# Mutating an antibody Fv against a Geobacter VWA-like domain

The target is the VWA-like domain-containing protein of Geobacter sp. SVR.

Target sequence: MREHRRFGHDTPGIRKRKRLNLLVGVDVSDSTNIVAVREAFAAELMQVARGRDAAITVLYANSRIQHIESFKGSAGVVQRYDGGGFTDLRPVFDYARTMHPLPAAVIYLTDGIGPAPEQMEFPTLWVLTVEGGKPVPWGLELRLDV

Starting Fv, numbered sequentially along its heavy (HC) and light (LC) chains: VH: EVQLQESGPSLVKPSQTLSLTCSVTGDSIIRGIRSWIRKFPGNKLEYMGYIRGSGRTYYHPSLKSRISITRDTSKNQYYLQLNSVTTEDTATYYCARFPPGYWGQGTSVTVSS VL: DIVLTQSPATLSVTPGDSVSLSCRASQSVNSMLHWYQQKSHESPRLLIKYATTSISGIPSRFSGSGSGTDFTLSINSVETEDFGMYFCQQTYDSPSTFGGGTKLEIK

In silico complex, binder last:
């Protein structure tokens, strides 16, 4: 790779772009284990990340974080993970505060059954299952049609 | 107003199957966690299991060989079957939505020959 | 299974007293702990969810505190309608479990 800035030949040093850092919560207690739900969620995640160099961290959580996956680039595929049990939505947001860099947004696939923070400093998109409801008045809502 | 109501027999003979119905009004049973809980003489509560919106079930390990929880979404009802009962299954049985814990009135079941 | 130990088993008090009921978990349940009241021949009534969160319609004299393994239900100035059984429940791990209860009775 050449670093010269000249017409027609070289681009000197690519300016570092700010990478979109997304934190994705996946509620593995129940209804998100349906293939159609996971595929619909993956499609929505791709649309959020469209046209960007994204770093995606996925937390699979029930009452606690059970598994963590990280992806670099624009393509994230939400893997199957079956945790069962009851849900606490708060550990994902606690994790967000520990990230370097901090996430630009939290995207959470859930049916919304569980405690969640009363307030939140991160932009949040609640991606809800058809039977679900937003657990809190804050954040944006996207309802899956499956 | 959400209401849950248990129904079924009050007397079952040992070795038979206990079958109970939870009828739900004011809420769809595909929402929340639909549970069966029993209270033994002496005020001990046991969480027996649940069915979730997806139809997925969970059973207490001590019961999983003989318990079944099912539902009929068109009737907005869910059901408990407990096979091979003994006198130790004598209890008040509750259906409940969780969390938060909405409970039915409870139905008393005696297992006796 | 997570064992919840409630103490005392029975608490005898005069109306107007303030009391504390204890629930101790055998391992951390974070704040996934709930308190119920059950009077004779009634179904359980949720008083406090997630250790400390108030429930609409429950008198403010009921409050919850604690996290991890040690939890307390406080009743400030007990009233005659408060006598009955009190249970804690954890929903941190499966199976969900209940404490053995505390009976609150008139002295």
């Amino acid at each position: 790779m050449r670093e010269h800035r000249r017409f027609g030949h070289d681009t000197p040093g690519i300016r570092k772009r700010k990478r979109l850092n997304l934190l994705v919560g996946v509620d593995v207690s129940d209804s998100t284990n349906i293939v159609a739900v996971r595929e619909a969620f993956a499609a929505e995640l791709m649309q959020v990340a469209r046209g960007r160099d994204a770093a995606i961290t996925v937390l699979y959580a029930n009452s606690r974080i059970q598994h963590i996956e990280s992806f670099k680039g624009s393509a994230g595929v939400v893997q199957r993970y079956d945790g069962g049990g009851f849900t606490d939505l708060r550990p994902v947001f606690d994790y967000a505060r520990t990230m370097h860099p901090l996430p630009a947004a939290v995207i959470y696939l859930t049916d919304g059954i569980g405690p969640a923070p009363e307030q939140m400093e991160f932009p949040t998109l609640w991606v809800l299952t058809v039977e679900g409801g937003k657990p809190v008045p804050w954040g944006l809502e996207l309802r899956l049609d499956v | 107003e959400v209401q849950l109501q248990e129904s079924g027999p009050s007397l079952v003979k040992p070795s038979q199957t206990l079958s109970l119905t939870c009828s739900v009004t004011g809420d769809s049973i595909i929402r929340g966690i639909r549970s069966w809980i029993r209270k033994f003489p002496g005020n001990k509560l046991e969480y027996m299991g649940y069915i979730r919106g997806s139809g997925r079930t969970y059973y207490h390990p001590s019961l999983k060989s003989r318990i079944s929880i099912t539902r009929d979404t068109s009737k907005n009802q869910y059901y408990l079957q407990l096979n091979s009962v003994t006198t130790e299954d004598t209890a008040t049985y509750y259906c409940a939505r969780f969390p938060p814990g909405y409970w039915g009135q409870g139905t008393s079941v005696t297992v006796s020959s | 299974d997570i064992v919840l130990t409630q103490s005392p088993a029975t608490l005898s008090v005069t109306p107007g007293d303030s009391v504390s009921l204890s629930c101790r978990a055998s391992q951390s349940v974070n704040s996934m702990l709930h308190w119920y009241q059950q009077k004779s021949h009634e179904s359980p009534r949720l008083l406090i969810k997630y250790a400390t969160t108030s429930i609409s319609g429950i008198p403010s004299r009921f409050s919850g505190s604690g996290s991890g393994t040690d939890f307390t239900l406080s009743i400030n100035s007990v009233e005659t309608e408060d006598f009955g059984m009190y249970f804690c429940q954890q929903t941190y791990d499966s199976p969900s479990t209940f404490g053995g209860g505390t009976k609150l009775e008139i002295k």

All structures and outcomes here are computed predictions, not laboratory measurements.

## LC Y to T at position 92

LC Y92 lies against target S63 and R64, its backbone hydrogen-bonding to S63. What does threonine do here?

Prediction: The modelled interaction gets stronger, and this variant becomes the incumbent, the base for further mutations. LC T92 keeps only the R64 contact, while the LC S28 backbone gains a bond to R64. A smaller side chain may let that arginine settle.

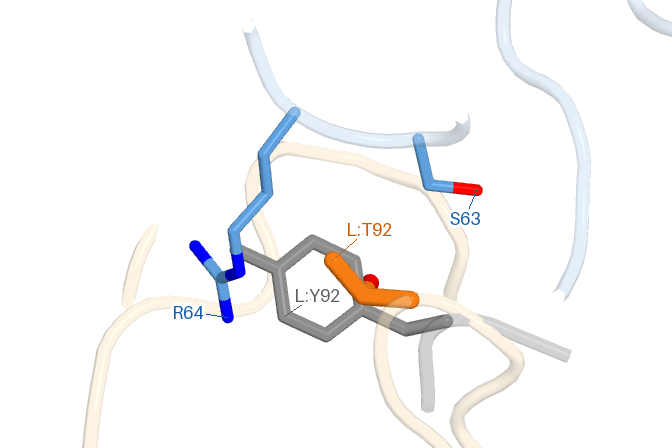
LC Y to T at position 92 beside target S63 and R64, with the old side chain gray, the new orange and the target blue. Here and below, any dashes link polar atoms that lie close in one sampled model; the text goes by what most predictions agree on, which may be fewer bonds.

## HC Y to F at position 50, R to M at position 52

Both residues hydrogen-bond to target G85, and HC R52 also bonds to S29 and forms salt bridges with D30 and D111. What if both become nonpolar?

Prediction: Binding is predicted to weaken greatly, so the incumbent stays. The pose shifts, putting HC F50 against target D30 and HC M52 against target S31. This acidic patch probably needs polar partners.

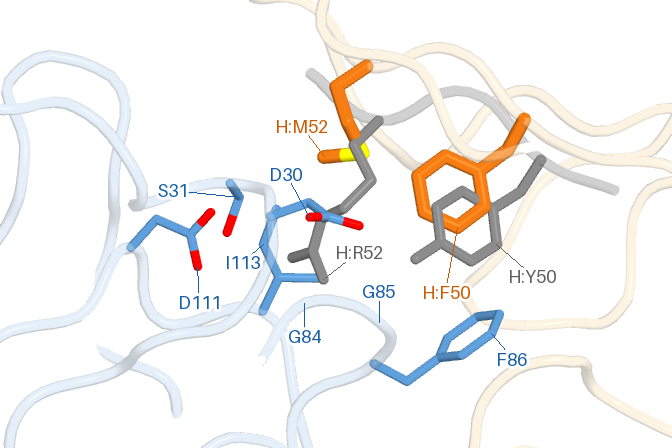
HC Y to F at position 50 and R to M at position 52, near target D30, G85 and D111.

## HC G to I at position 32, Y to R at position 50

HC G32 grazes target I113, and HC Y50 bonds to the G85 backbone. How do added bulk and charge fare?

Prediction: The variant is predicted to bind far worse and is dropped. HC R50 pairs with target D30, but HC I32 finds no lasting partner. The pose shifts and HC R52 loses contacts with S29, perhaps through crowding.

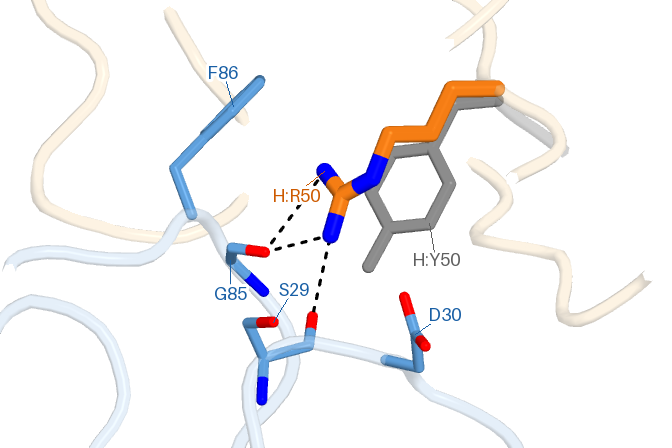
HC Y to R at position 50 near target D30 and G85, with the old binder overlaid on the new pose.

## HC F to W at position 98

HC F98 rests on target F86. Does a larger ring matter?

Prediction: Modelled binding is essentially unchanged, and phenylalanine stays. Tryptophan keeps F86 and reaches target T87, I113, G114 and P115. There seems to be room, but more contact brings no clear gain.

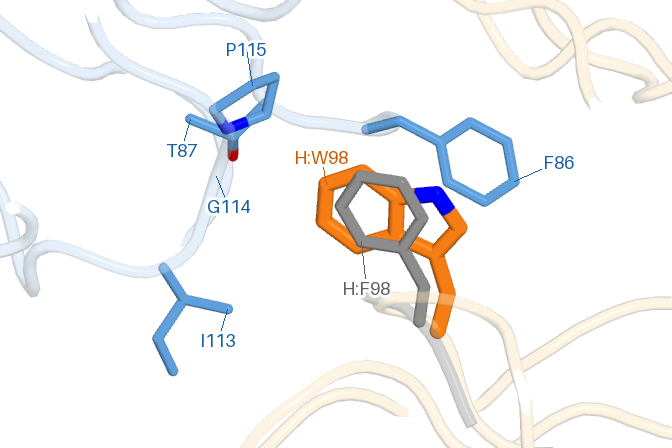
HC F to W at position 98, among target F86, I113 and P115.

## HC S to D at position 54, LC S to Y at position 28

HC S54 hydrogen-bonds to target D30, and the LC S28 backbone to R64. What follows from replacing both serines?

Prediction: The modelled interaction gets weaker, and neither mutation is kept. LC Y28 retains its bond, but HC D54 hardly meets target D30, which loses its salt bridge to HC R52. Repulsion between the aspartates is a likely cause.

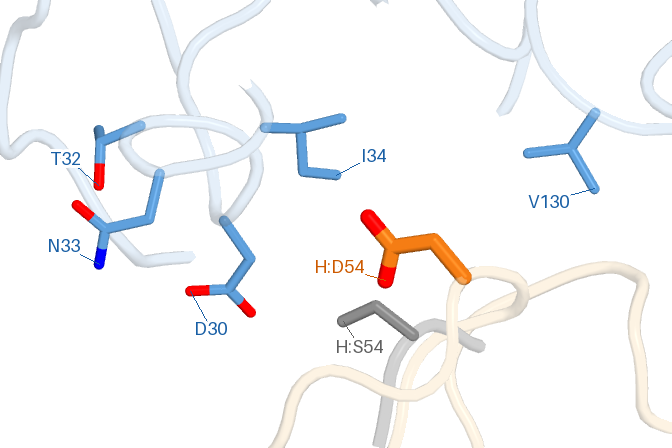
HC S to D at position 54, near target D30 and T32.

## HC G to V at position 32, R to N at position 56

HC G32 brushes target I113, while HC R56 forms a salt bridge with D82. What do valine and asparagine change?

Prediction: Predicted binding stays about level, so the incumbent remains. HC V32 still only brushes I113, and HC N56 bonds to target D30, which loses a bond to the HC S54 backbone. Gains and losses may cancel.

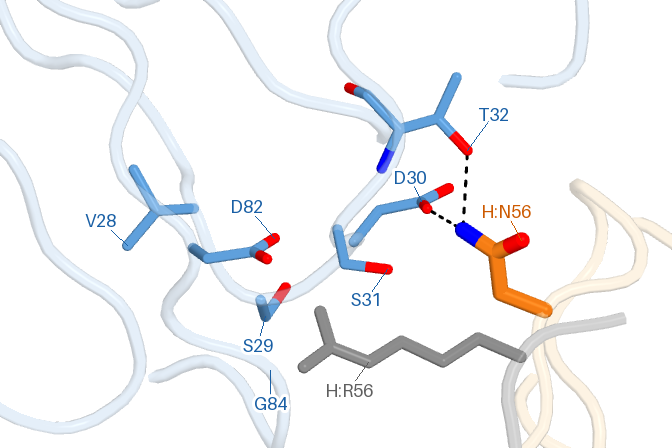
HC R to N at position 56, near target D30 and D82.

## LC S to N at position 94, P to K at position 95

LC S94 skims target G85 and F86, and LC P95 has no stable contact. How does this loop respond?

Prediction: The pair is predicted to strengthen binding and joins the incumbent. LC N94 has no steady partner, but LC K95 meets G85. LC T92 gains a backbone-to-backbone bond with F86, and LC D93 bonds to target S63. Removing proline may let the loop fit more closely, though neither mutation is tested alone.

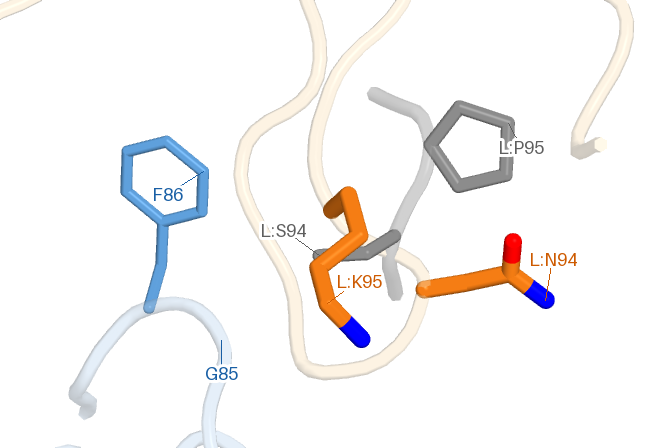
LC S to N at position 94 and P to K at position 95, beside target G85 and F86.

## LC S to I at position 31, S to V at position 96

LC S31 hydrogen-bonds to target R90, and LC S96 touches F86. Do hydrophobic replacements suit them?

Prediction: The modelled interaction gets much weaker, and both serines stay. LC I31 leans on target R90 and P115, and LC V96 on F86, but the bond between LC T92 and F86 disappears. Branched side chains may disturb the surrounding hydrogen bonds.

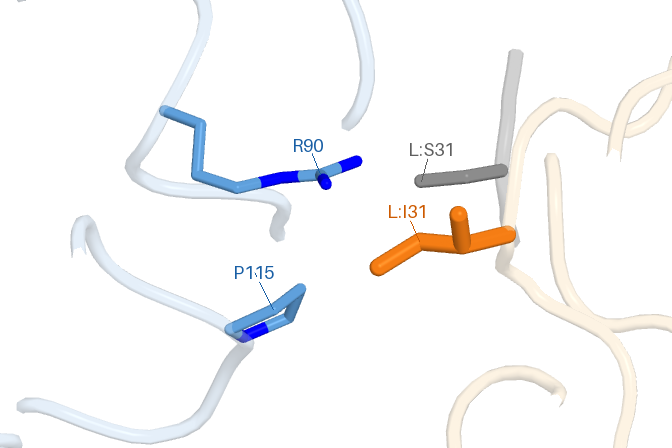
LC S to I at position 31, beside target R90 and P115.

## HC I to F at position 33, F to H at position 98

Both residues contact target F86, and HC F98 now reaches I113 too. What happens with these new rings?

Prediction: This variant is predicted to bind worse and is set aside. HC F33 adds target G85, which loses its bond to HC R52, and HC H98 keeps only F86. Crowding or reduced hydrophobic cover could be responsible.

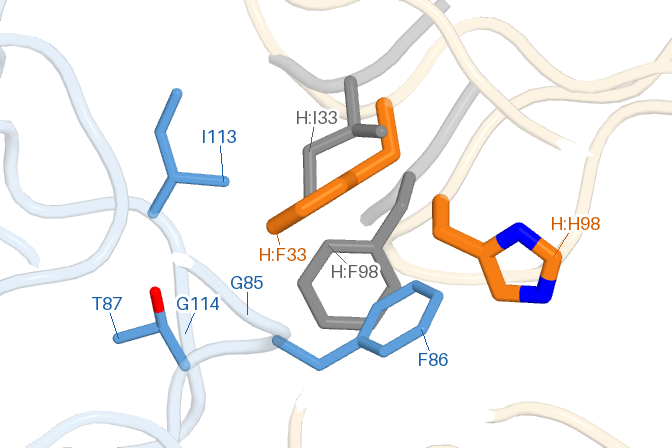
HC I to F at position 33 and F to H at position 98, near target G85, F86 and I113.

## HC I to L at position 33, LC S to R at position 31

HC I33 sits against target F86, and LC S31 bonds to R90. How do leucine and arginine compare?

Prediction: They are predicted to weaken binding sharply and are discarded. HC L33 still touches F86, although other contacts there are lost. LC R31 puts positive charge beside target R90, probably repelling it.

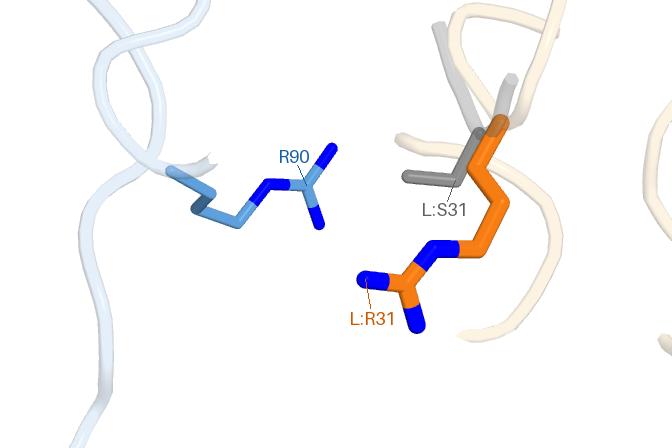
LC S to R at position 31, beside target R90.

## HC G to S at position 53, LC Y to N at position 50

The HC G53 backbone bonds to target D30, and LC Y50 covers P115. What do small polar residues bring?

Prediction: Modelled binding is far weaker, leaving the incumbent in place. HC S53 loses the D30 bond, LC N50 still meets P115, and LC D93 releases target S63. Either glycine's flexibility or tyrosine's broad ring may be missed.

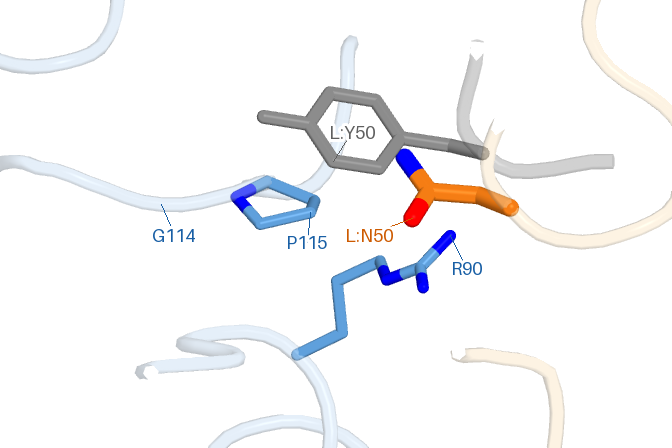
LC Y to N at position 50, near target R90 and P115.

## HC G to E at position 53, LC S to N at position 28

HC G53 and LC S28 bond through their backbones to target D30 and R64, respectively. Do their side chains matter?

Prediction: The variant is predicted to bind worse and is not kept. LC N28 preserves its bond. HC E53 loses its own, touches target E131 and approaches D111, suggesting charge repulsion.

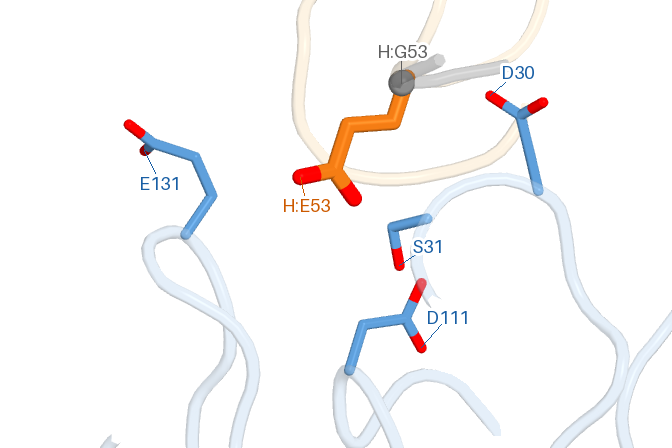
HC G to E at position 53, near target D30, D111 and E131.

## HC F to G at position 98

HC F98 lies against target F86 and I113. What if its side chain goes?

Prediction: The modelled interaction gets far weaker, so phenylalanine remains. Glycine holds no steady contact. HC Y47 and HC P99 pick up F86, but apparently cannot replace the ring's hydrophobic packing.

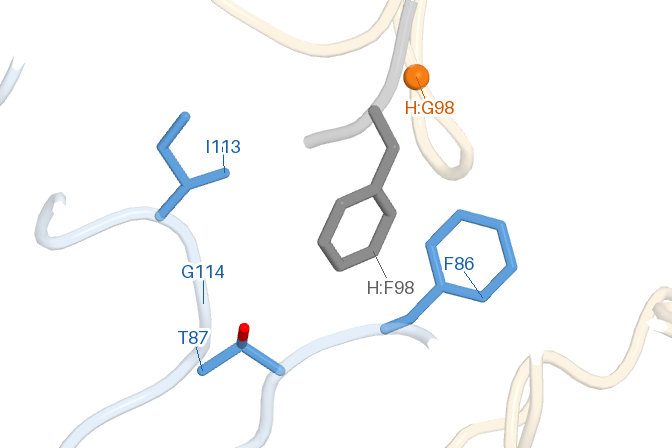
HC F to G at position 98, near target F86 and I113.

## HC G to S at position 32, R to S at position 56

HC G32 lightly touches target I113, and HC R56 pairs with D82. How do two serines fare?

Prediction: The variant is predicted to bind better and becomes the incumbent. HC S32 remains peripheral, HC S56 trades the salt bridge for a hydrogen bond to target S31, and HC R31 settles against target G132 and G133. These gains may explain the result, but neither mutation can be credited alone.

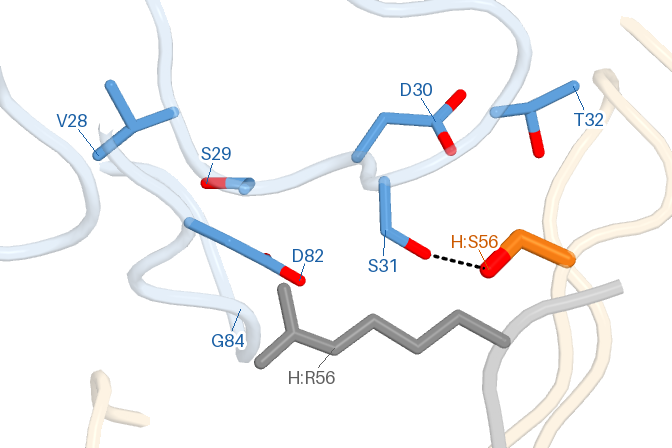
HC R to S at position 56, near target S31 and D82.

## LC D to T at position 93

LC D93 touches target N62, bonds to S63 and Q66, and forms a salt bridge with R64. What does a neutral residue do?

Prediction: Threonine is predicted to weaken binding, so aspartate stays. It bonds to N62 and S63 but gives up Q66 and R64, suggesting that the charge matters.

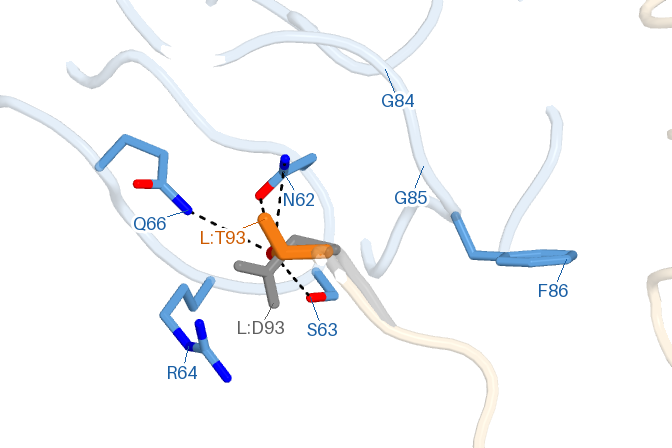
LC D to T at position 93, near target N62, S63, R64 and Q66.

## HC F to I at position 98, LC D to Q at position 93

HC F98 contacts target F86, I113 and G114, while LC D93 engages the region around R64. What if both change?

Prediction: Much weaker binding is predicted, and the incumbent stands. HC I98 scarcely reaches F86, and LC Q93 only grazes target G85 and F86. Both losses probably contribute.

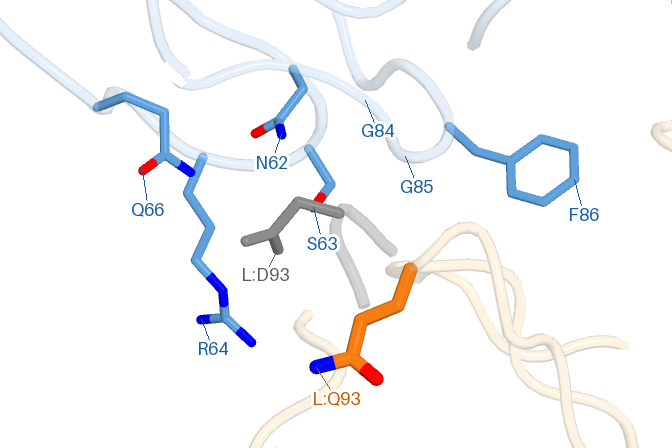
LC D to Q at position 93, near target R64, G85 and F86.

## What does this target want from a binder?

The overall best design is predicted to bind far better than the start. It carries HC S32 and S56 with LC T92, N94 and K95.

Its sequence: VH: EVQLQESGPSLVKPSQTLSLTCSVTGDSIIRSIRSWIRKFPGNKLEYMGYIRGSGSTYYHPSLKSRISITRDTSKNQYYLQLNSVTTEDTATYYCARFPPGYWGQGTSVTVSS VL: DIVLTQSPATLSVTPGDSVSLSCRASQSVNSMLHWYQQKSHESPRLLIKYATTSISGIPSRFSGSGSGTDFTLSINSVETEDFGMYFCQQTTDNKSTFGGGTKLEIK

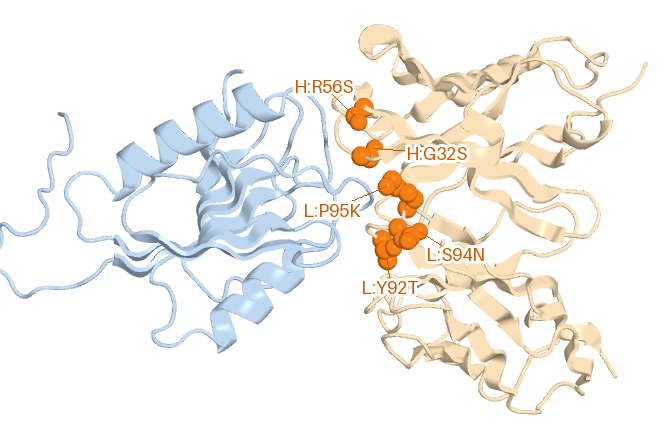
The whole final complex, with the target pale blue, the binder pale orange and mutated side chains as orange spheres.

The predictions favor hydrophobic packing around target F86 and I113, supplied by HC I33 and a large aromatic residue, F or W, at HC position 98. Tyrosine appears suited to position 50 in both chains, with HC bonding to target G85 and LC covering P115.

Around that core, they favor complementary charges: HC R52 toward target D111, and LC D93 toward R64. Small residues appear to suit the edges, with glycine at HC 53 and hydrogen-bonding serines at HC 54, HC 56 and LC 31. LC T92, N94 and K95 together seem to help their loop meet the target's backbone.

They disfavor acids at HC 53 or 54, bulk or positive charge at LC 31, smaller residues at HC 98, and neutral replacements for HC R52 or LC D93. Evidence is clearest at HC 98, LC 92 and LC 93, the only positions mutated alone.